The target is a DUF3052 domain-containing protein from Deinococcus, possibly just one domain of it, and the binder is an antibody Fv. Nothing here has been made or tested: structures and binding outcomes are all predictions.

Target sequence: MHLKPELRIQVFGEPQPTPEEHITGNTTADPDAVVAHAHNQQELEALLPDLRGAIKKNTLIWLLYPKGNKAFHRDTIHTFMRTQGLQGTSMISVDKIWSAMRFKMLD

Starting design: VH: QVQLVQSGAEVKKPGSSVKVSCKASGYTLASFKLHWVRQAPGQGLEWMGVILPLMDILDYNQRFKGRVTITADESTSTAYMELSSLRSEDTAVYYCAREAEGEDYFDYWGQGTLVTVSS VL: DIVMTQTPLSLSVTPGQPASISCRSSRSYGLSFAILQVHWYLQKPGQSPQLLIYKNDDRAIGVPDRFSGSGSGTDFTLKISRVEAEDVGVYYCSQQLLNSVTFGQGTKLEIK

This is the structural model for those sequences.
């Protein structure tokens, strides 16, 4: 995958990254990518309506979630996001604390 | 104890296909990414593809041009890699390897399966 | 695609001496929230590869502390502080991005 440095990214949840180092256009309407952070199911459910309002067919969708949470992990997240019309397509280990799952829209 | 046990060595003719099995024990096969990696004699490791049944993930190294098919049978806890249209260059040891949950490194490897392609 | 380049490709070391293996990626991930993480495997003669170091600098269970990993950005290093006879084999670095894995070419370590 070859990403351009000018991707316009909208970030949901905490923590928020610094725009100057990593992300261009954090408040941009119609972003090229969305990056969401959720520590638990309640946070994921809370951010989802705004996230859905920001995505279109080709928008890159990433969800960061903490490692080691038995109540909120890859399987529970994937199952829930499927009910919301979002299919997990790949995962990456972000660092020692966070994992990330990439999604695409189902139909 | 997590264990990956592969099928035995095979000798194949060019143009045929081979299906290597990888039987998983000590964990739920569908819940972990399982990768296939090959190693030609005297050569390095070459990634072939990955399956994660729980999420319907199935991805292949494009270098194989659609010749690789990876499947999993949860009822027998066995994954399979089939390589078609075999060539002499496909002579290699084929490994299955499990990815650690939530990570991107391989924590367990199968013992390897030698596939020899000769006319 | 990310290419992982190992140097040297071959290493002959007197027992008790240190060894160092470099792994360099052709680029970073290009994802602002993710940092390239390199893993190291050892393939001893006649065996399958086995995990040595994961996530740049964490030792796998049972790996002696004479093995250490370091690095950041695109440059990563595996060090053996005192090479022993059982360290003979081929060392591979690896990374994964979007389900796809690439390995370095391998570094063969021999005892002289």
């Amino acid at each position: 995958m070859h990403l351009k440095p000018e991707l316009r990214i909208q970030v949901f949840g905490e923590p928020q990254p610094t725009p100057e180092e990593h992300i261009t256009g954090n408040t941009t309407a119609d972003p090229d990518a969305v990056v969401a952070h959720a520590h638990n199911q309640q946070e994921l459910e809370a951010l989802l309506p705004d996230l859905r309002g920001a995505i279109k067919k080709n928008t890159l969708i990433w969800l960061l979630y903490p490692k080691g949470n038995k109540a909120f992990h890859r399987d529970t997240i994937h199952t829930f996001m499927r009910t919301q019309g979002l299919q997990g397509t790949s995962m990456i280990s972000v660092d020692k604390i966070w994992s990330a799952m990439r999604f695409k829209m189902l139909d | 104890q997590v264990q990956l046990v592969q099928s035995g060595a095979e000798v194949k003719k060019p143009g045929s296909s081979v299906k290597v099995s990888c039987k998983a024990s000590g964990y739920t096969l569908a819940s972990f990414k399982l990768h296939w990696v090959r190693q030609a004699p005297g050569q390095g490791l070459e990634w072939m593809g990955v399956i994660l049944p729980l999420m319907d993930i199935l991805d292949y190294n494009q270098r194989f041009k659609g010749r690789v098919t990876i499947t999993a049978d949860e009822s027998t806890s066995t994954a399979y890699m089939e390589l078609s249209s075999l060539r002499s260059e496909d002579t290699a040891v084929y490994y299955c390897a499990r990815e650690a949950e939530g990570e991107d490194y391989f924590d367990y490897w199968g013992q390897g399966t030698l596939v020899t392609v000769s006319s | 695609d990310i290419v992982m380049t190992q140097t040297p490709l071959s290493l002959s070391v007197t027992p008790g001496q240190p060894a160092s293996i470099s792994c360099r990626s052709s680029r970073s991930y290009g994802l602002s929230f993710a940092i390239l993480q390199v893993h190291w495997y050892l393939q001893k003669p006649g065996q399958s590869p086995q995990l040595l170091i994961y996530k740049n600098d964490d030792r796998a269970i049972g790996v002696p502390d004479r093995f250490s990993g370091s690095g950041s950005g695109t440059d990563f290093t595996l060090k053996i502080s005192r090479v022993e006879a059982e360290d003979v084999g081929v060392y591979y670095c690896s990374q994964q991005l979007l389900n796809s894995v690439t390995f370095g070419q391998g570094t063969k370590l021999e005892i002289k």

Numbering is sequential along each chain. H: and L: mark the binder's heavy and light chains, and unprefixed residues are the target's.

In the starting design, H:Met55 lies against helix residues Arg74 and His78 and nearby Met91 and Met101. L:Phe33 covers a hydrophobic patch formed by Val35, Trp62, Leu64 and Val94, while H:Glu103 forms a salt bridge with Lys67. Each step mutates the reference, the best design so far, initially this one.

## Step 1

Problem: Is predicted binding worse after H:leucine 52 to tyrosine, L:phenylalanine 33 to aspartate and L:leucine 98 to isoleucine?

Solution: Yes, far worse, with no reliable pose. H:Leu52 originally touches Arg74, and L:Leu98 touches Met1 and Trp62. The likeliest culprit is L:Asp33, which offers a charge to a greasy patch.

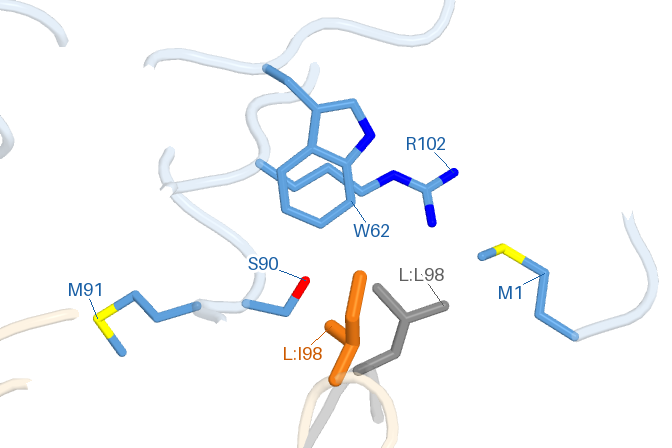
L:leucine 98 to isoleucine, overlaid on the earlier pose near Met1 and Trp62, with the old side chain gray, the new orange and target residues blue. Each close-up shows one of several predicted models, with close polar atoms joined by dashes; the discussion ignores those that don't recur across predictions.

## Step 2

Problem: Is the variant with H:leucine 52 to phenylalanine and H:glycine 102 to tyrosine a stronger predicted binder?

Solution: No, it binds about as well, so the reference stays. H:Phe52 adds Met91 to its Arg74 contact. H:Tyr102 reaches His73 but loses glycine's backbone hydrogen bond to Ser99. Gains and losses may cancel.

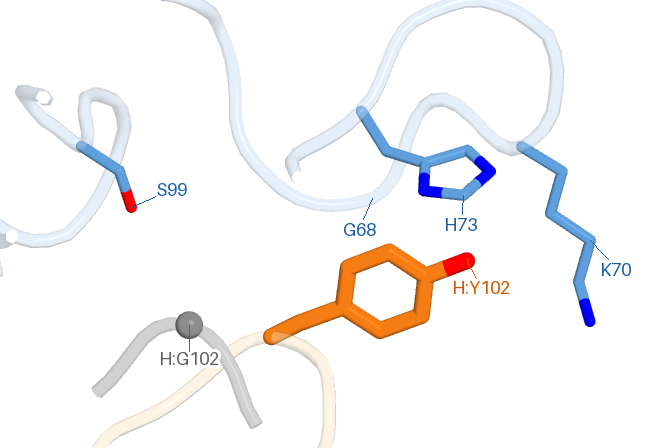
H:glycine 102 to tyrosine, with His73 and Ser99.

## Step 3

Problem: Where do H:leucine 54 to serine and L:glutamine 37 to glutamate leave predicted binding?

Solution: Far behind the reference, without a trustworthy pose. Serine may be too small to replace leucine against Asp75. Glutamate, unlike glutamine, cannot donate a hydrogen bond, which could cost the link to Ser93's backbone.

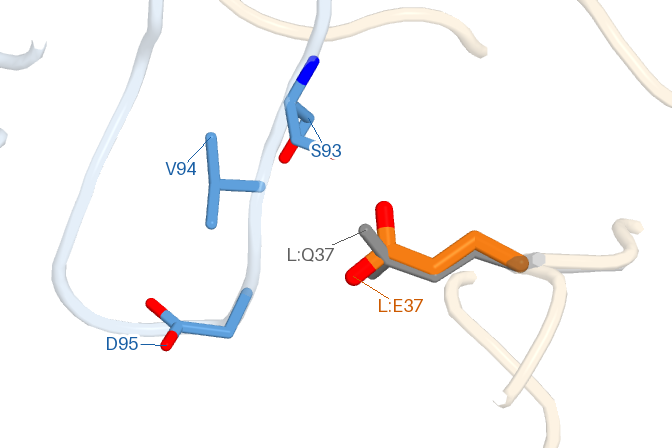
L:glutamine 37 to glutamate, overlaid on the earlier pose beside Ser93, Val94 and Asp95.

## Step 4

Problem: What do H:lysine 33 to tyrosine and L:serine 32 to asparagine do to predicted affinity?

Solution: They lower it sharply, and the placement becomes uncertain. H:Lys33 only grazes Met91 in the reference, as L:Ser32 does Ile23, so these contacts don't explain the drop.

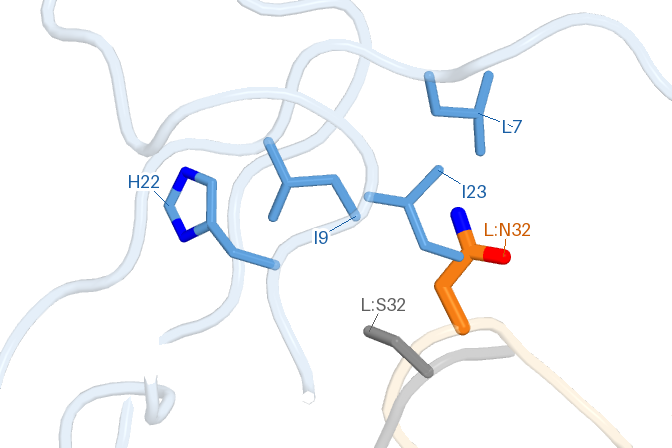
L:serine 32 to asparagine, near Ile9 and Ile23.

## Step 5

Problem: Do H:leucine 54 to lysine and L:arginine 27 to serine improve predicted recognition?

Solution: No, it worsens, and no dependable pose emerges. L:Arg27 merely brushes His2. Lysine might seem a natural partner for Asp75, but, as in step 3, losing leucine's packing there may matter.

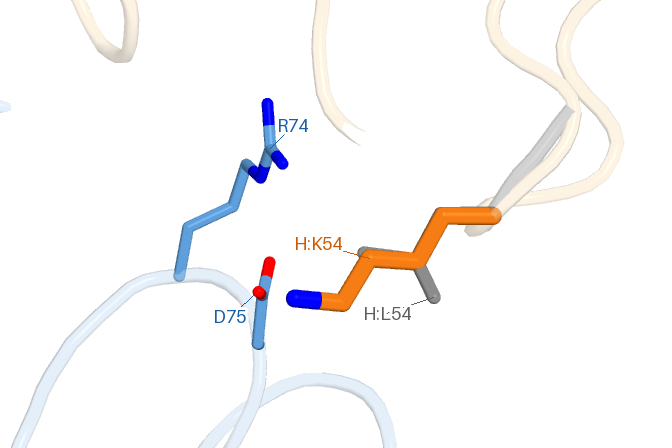
H:leucine 54 to lysine, overlaid on the earlier pose beside Arg74 and Asp75.

## Step 6

Problem: Is predicted binding worse after H:glycine 102 to aspartate and H:aspartate 104 to asparagine?

Solution: No, it is better, and both mutations enter the reference. H:Asp102 keeps the backbone bond to Ser99 while packing against and hydrogen bonding to Tyr65. H:Asn104 turns a glancing contact with Ser93 into a hydrogen bond to its backbone, plausibly because an amide can donate one.

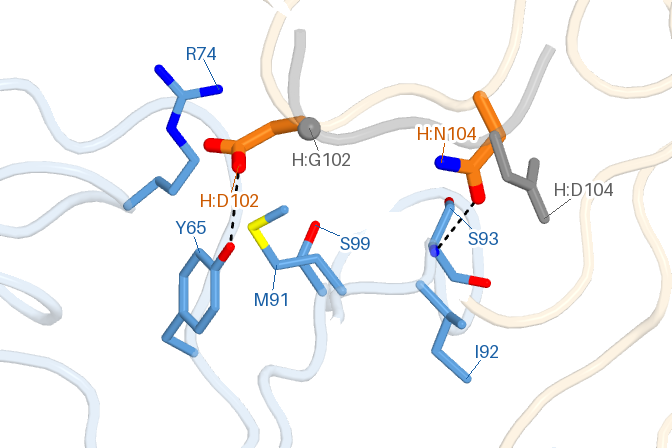
H:glycine 102 to aspartate and H:aspartate 104 to asparagine, with Tyr65, Ser93 and Ser99.

## Step 7

Problem: Do H:methionine 55 to leucine, L:phenylalanine 33 to glutamine and L:glutamine 37 to aspartate make a stronger predicted binder?

Solution: No, a far weaker one, with no settled pose. Branched leucine may fit poorly between His78 and Met91, glutamine is polar for the Trp62 patch, and aspartate cannot donate to Ser93's backbone. Any of these could be responsible.

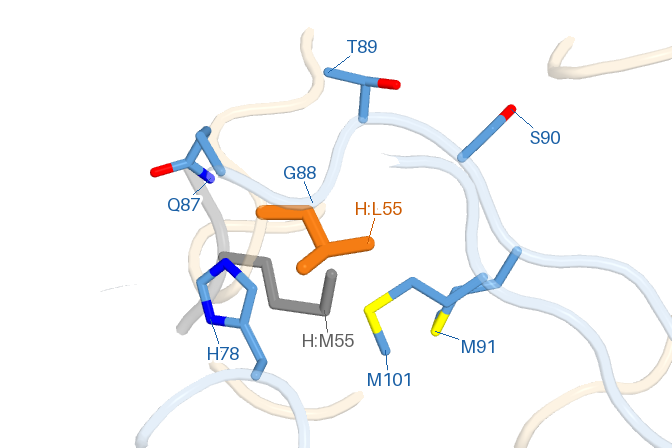
H:methionine 55 to leucine, among His78, Met91 and Met101.

## Step 8

Problem: Where does the variant with H:leucine 52 to phenylalanine, H:aspartate 102 to asparagine and L:phenylalanine 33 to arginine stand in predicted binding?

Solution: Behind the reference. H:Phe52 rests on Met91, and H:Asn102 trades Tyr65 and Ser99 for a backbone bond with Ser93. L:Arg33 makes no lasting contact, the pose shifts, and H:Glu103 loses its salt bridge to Lys67. Vacating the hydrophobic patch probably contributes.

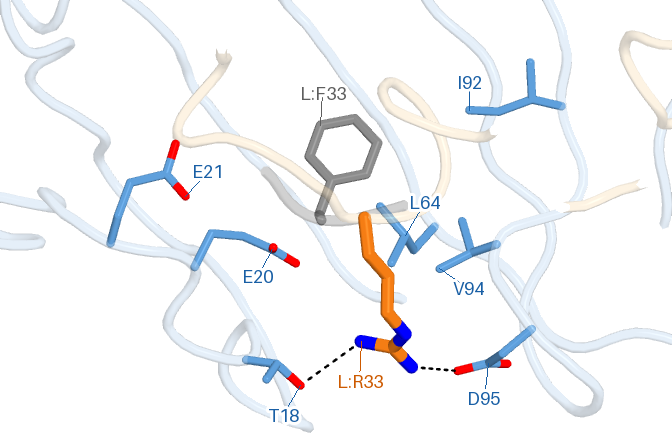
L:phenylalanine 33 to arginine, with Glu21, Leu64 and Val94.

## Step 9

Problem: What do H:serine 31 to aspartate and H:leucine 52 to isoleucine do to predicted affinity?

Solution: They lower it. H:Asp31 retains the backbone bond to Arg74 but sits near Asp75, where repulsion is likely. H:Ile52 only skims Met91, losing leucine's faint contact with Arg74.

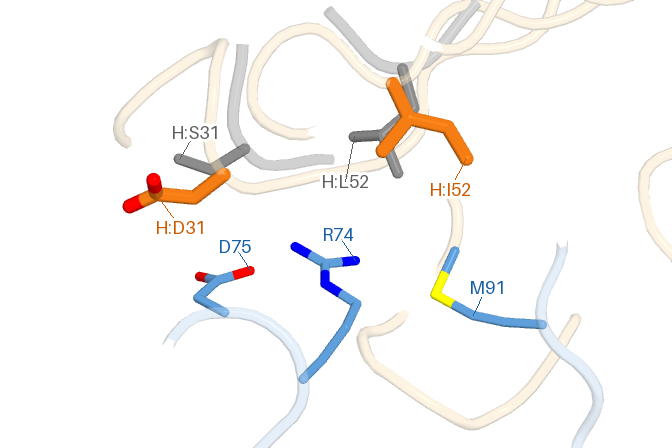
H:serine 31 to aspartate and H:leucine 52 to isoleucine, with Arg74, Asp75 and Met91.

## Step 10

Problem: Do H:methionine 55 to phenylalanine and L:alanine 34 to leucine improve predicted recognition?

Solution: Yes, and both carry forward. H:Phe55 keeps methionine's contacts with Arg74, His78, Met91 and Met101 and its backbone bond to Gln87. L:Leu34 presses against Trp62 and Ile92, where alanine only grazed the surface. Added hydrophobic burial may outweigh the loss of H:Asp102's bond to Ser99.

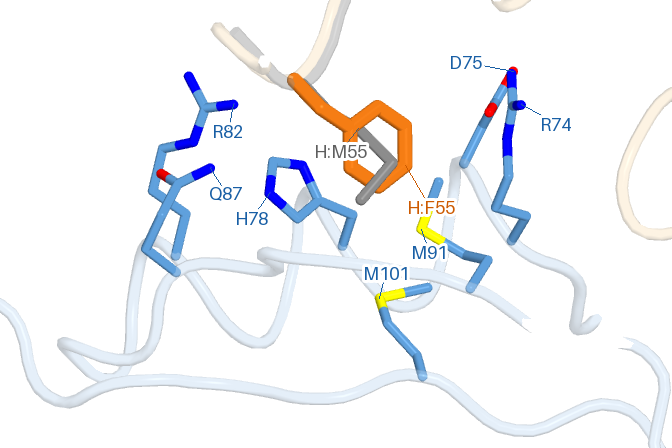
H:methionine 55 to phenylalanine, among Arg74, His78, Met91 and Met101.

## Step 11

Problem: Is predicted binding worse after H:aspartate 102 to phenylalanine, L:phenylalanine 33 to proline and L:leucine 34 to isoleucine?

Solution: Yes, much worse, and the pose is unresolved. H:Phe102 cannot replace aspartate's hydrogen bond to Tyr65. Proline is hardly polar, but it lacks the ring's reach across the Trp62 patch and may bend the loop, while isoleucine could fit differently against Ile92.

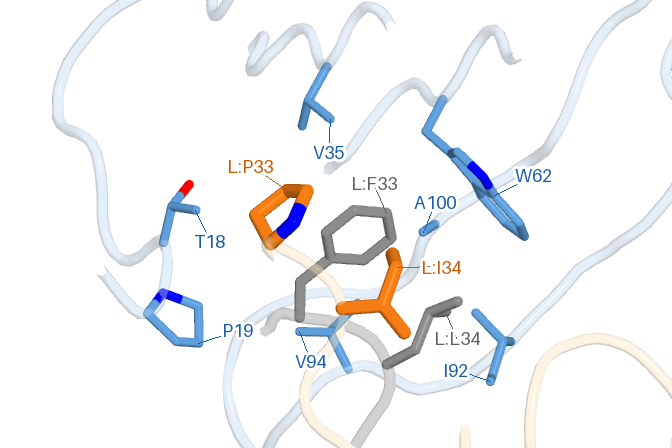
L:phenylalanine 33 to proline and L:leucine 34 to isoleucine, with Val35, Trp62 and Ile92.

## Step 12

Problem: Is the variant with H:serine 31 to lysine, L:serine 32 to tryptophan and L:lysine 55 to alanine a stronger predicted binder?

Solution: Yes, stronger, and it becomes the reference. Where serine had no stable contact, L:Trp32 spreads over Ile9, Val11, Glu21, Ile23 and Val35, a mostly nonpolar surface. L:Ala55 removes a positive charge near Lys67, and H:Lys31 keeps the backbone bond to Arg74. Both burial and reduced repulsion could help.

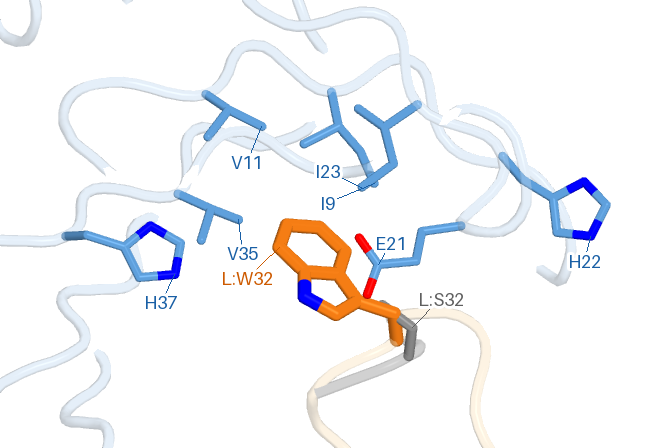
L:serine 32 to tryptophan, with Ile9, Val11, Ile23 and Val35.

## Step 13

Problem: Where do H:leucine 52 to methionine and L:asparagine 56 to aspartate leave predicted binding?

Solution: Behind the reference. H:Met52 sits more firmly on Met91, and L:Asp56, like asparagine, holds no contact. The cost may be indirect: L:Leu31 loses Ile9, L:Phe33 loses Ala100, and H:Asn104 loses a bond to Met91's backbone, though H:Lys33 gains one.

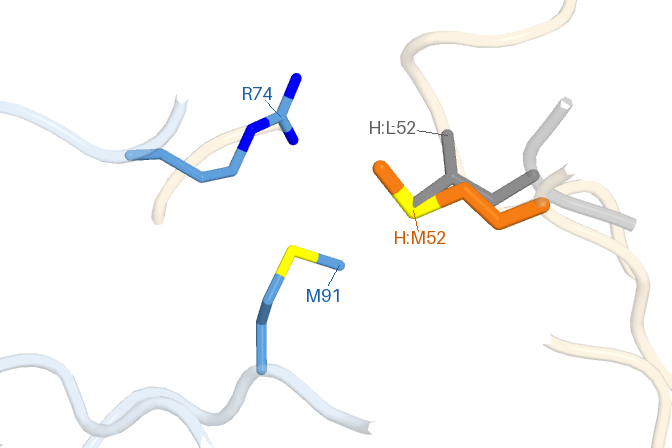
H:leucine 52 to methionine, beside Arg74 and Met91.

## Step 14

Problem: What do L:glycine 30 to proline, L:isoleucine 35 to asparagine and L:glutamine 96 to lysine do to predicted affinity?

Solution: They raise it, and all are kept. Unlike glutamine, L:Lys96 engages the target, hydrogen bonding to Met91's backbone and laying its long side chain against Ile92. L:Pro30 and L:Asn35 make no persistent contact, so any contribution might come through loop shape.

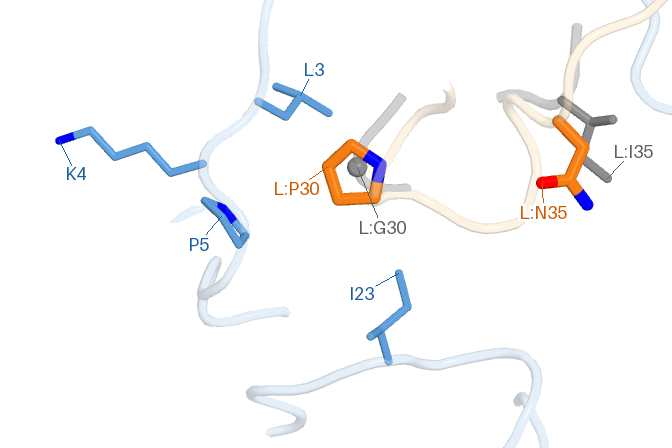
L:glycine 30 to proline and L:isoleucine 35 to asparagine, with Leu3, Lys4 and Ile23.

## Step 15

Problem: Do H:lysine 31 to leucine and H:leucine 52 to arginine improve predicted recognition?

Solution: No, it worsens greatly. H:Leu31 preserves the backbone bond to Arg74. H:Arg52 gains a salt bridge to Asp75 and packs against Met91 and Arg74, but crowding arginine against arginine may cost more than that earns. Elsewhere, H:Asp102 loses a backbone bond to Lys67.

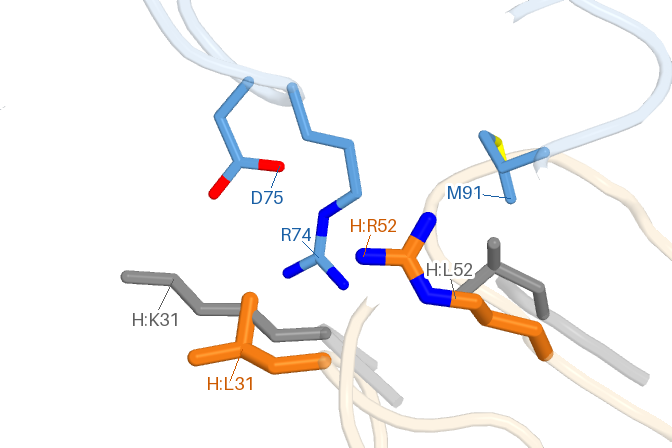
H:leucine 52 to arginine and H:lysine 31 to leucine, with Arg74, Asp75 and Met91.

## What the target wants

The best design comes from step 14 and includes the mutations from steps 6, 10 and 12. It is predicted to bind far better than the start, with a confidently modelled interface.

Final design: VH: QVQLVQSGAEVKKPGSSVKVSCKASGYTLAKFKLHWVRQAPGQGLEWMGVILPLFDILDYNQRFKGRVTITADESTSTAYMELSSLRSEDTAVYYCAREAEDENYFDYWGQGTLVTVSS VL: DIVMTQTPLSLSVTPGQPASISCRSSRSYPLWFLNLQVHWYLQKPGQSPQLLIYANDDRAIGVPDRFSGSGSGTDFTLKISRVEAEDVGVYYCSQKLLNSVTFGQGTKLEIK

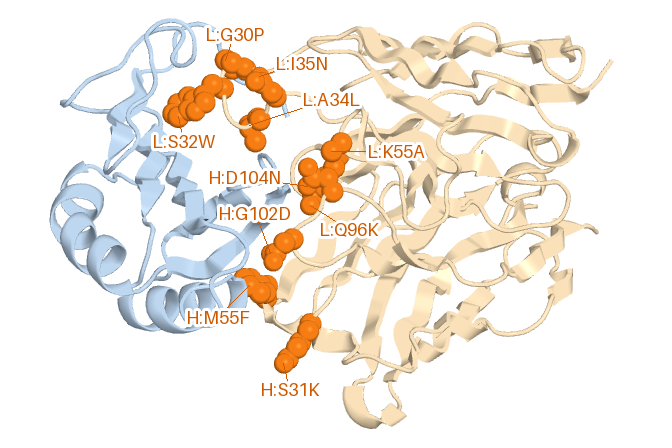
The final complex, target pale blue and binder pale orange, with side chains that differ from the start as orange spheres.

Mutations always came in groups, so individual credit is inferred. The predictions favor large hydrophobic side chains on the light chain: L:Trp32 over Val11 and Val35, L:Phe33 over Trp62, Leu64 and Val94, and L:Leu34 against Trp62 and Ile92. On the heavy chain, H:Phe55 suits the site between His78, Met91 and Met101.

They also favor hydrogen bond donors along the target backbone from Thr89 to Val94, supplied by H:Lys33, H:Asn104, L:Gln37, L:Lys96 and L:Asn99. Acidic side chains suit the target's lysines, with H:Glu103 pairing with Lys67 and L:Asp58 with Lys96.

The predictions argue against replacing L:Phe33 or H:Leu54, making L:Gln37 acidic, or placing like charges beside Arg74, Asp75 or Lys67. No variant that replaces H:Leu52 improves on its reference, even when the new side chain touches more of the target.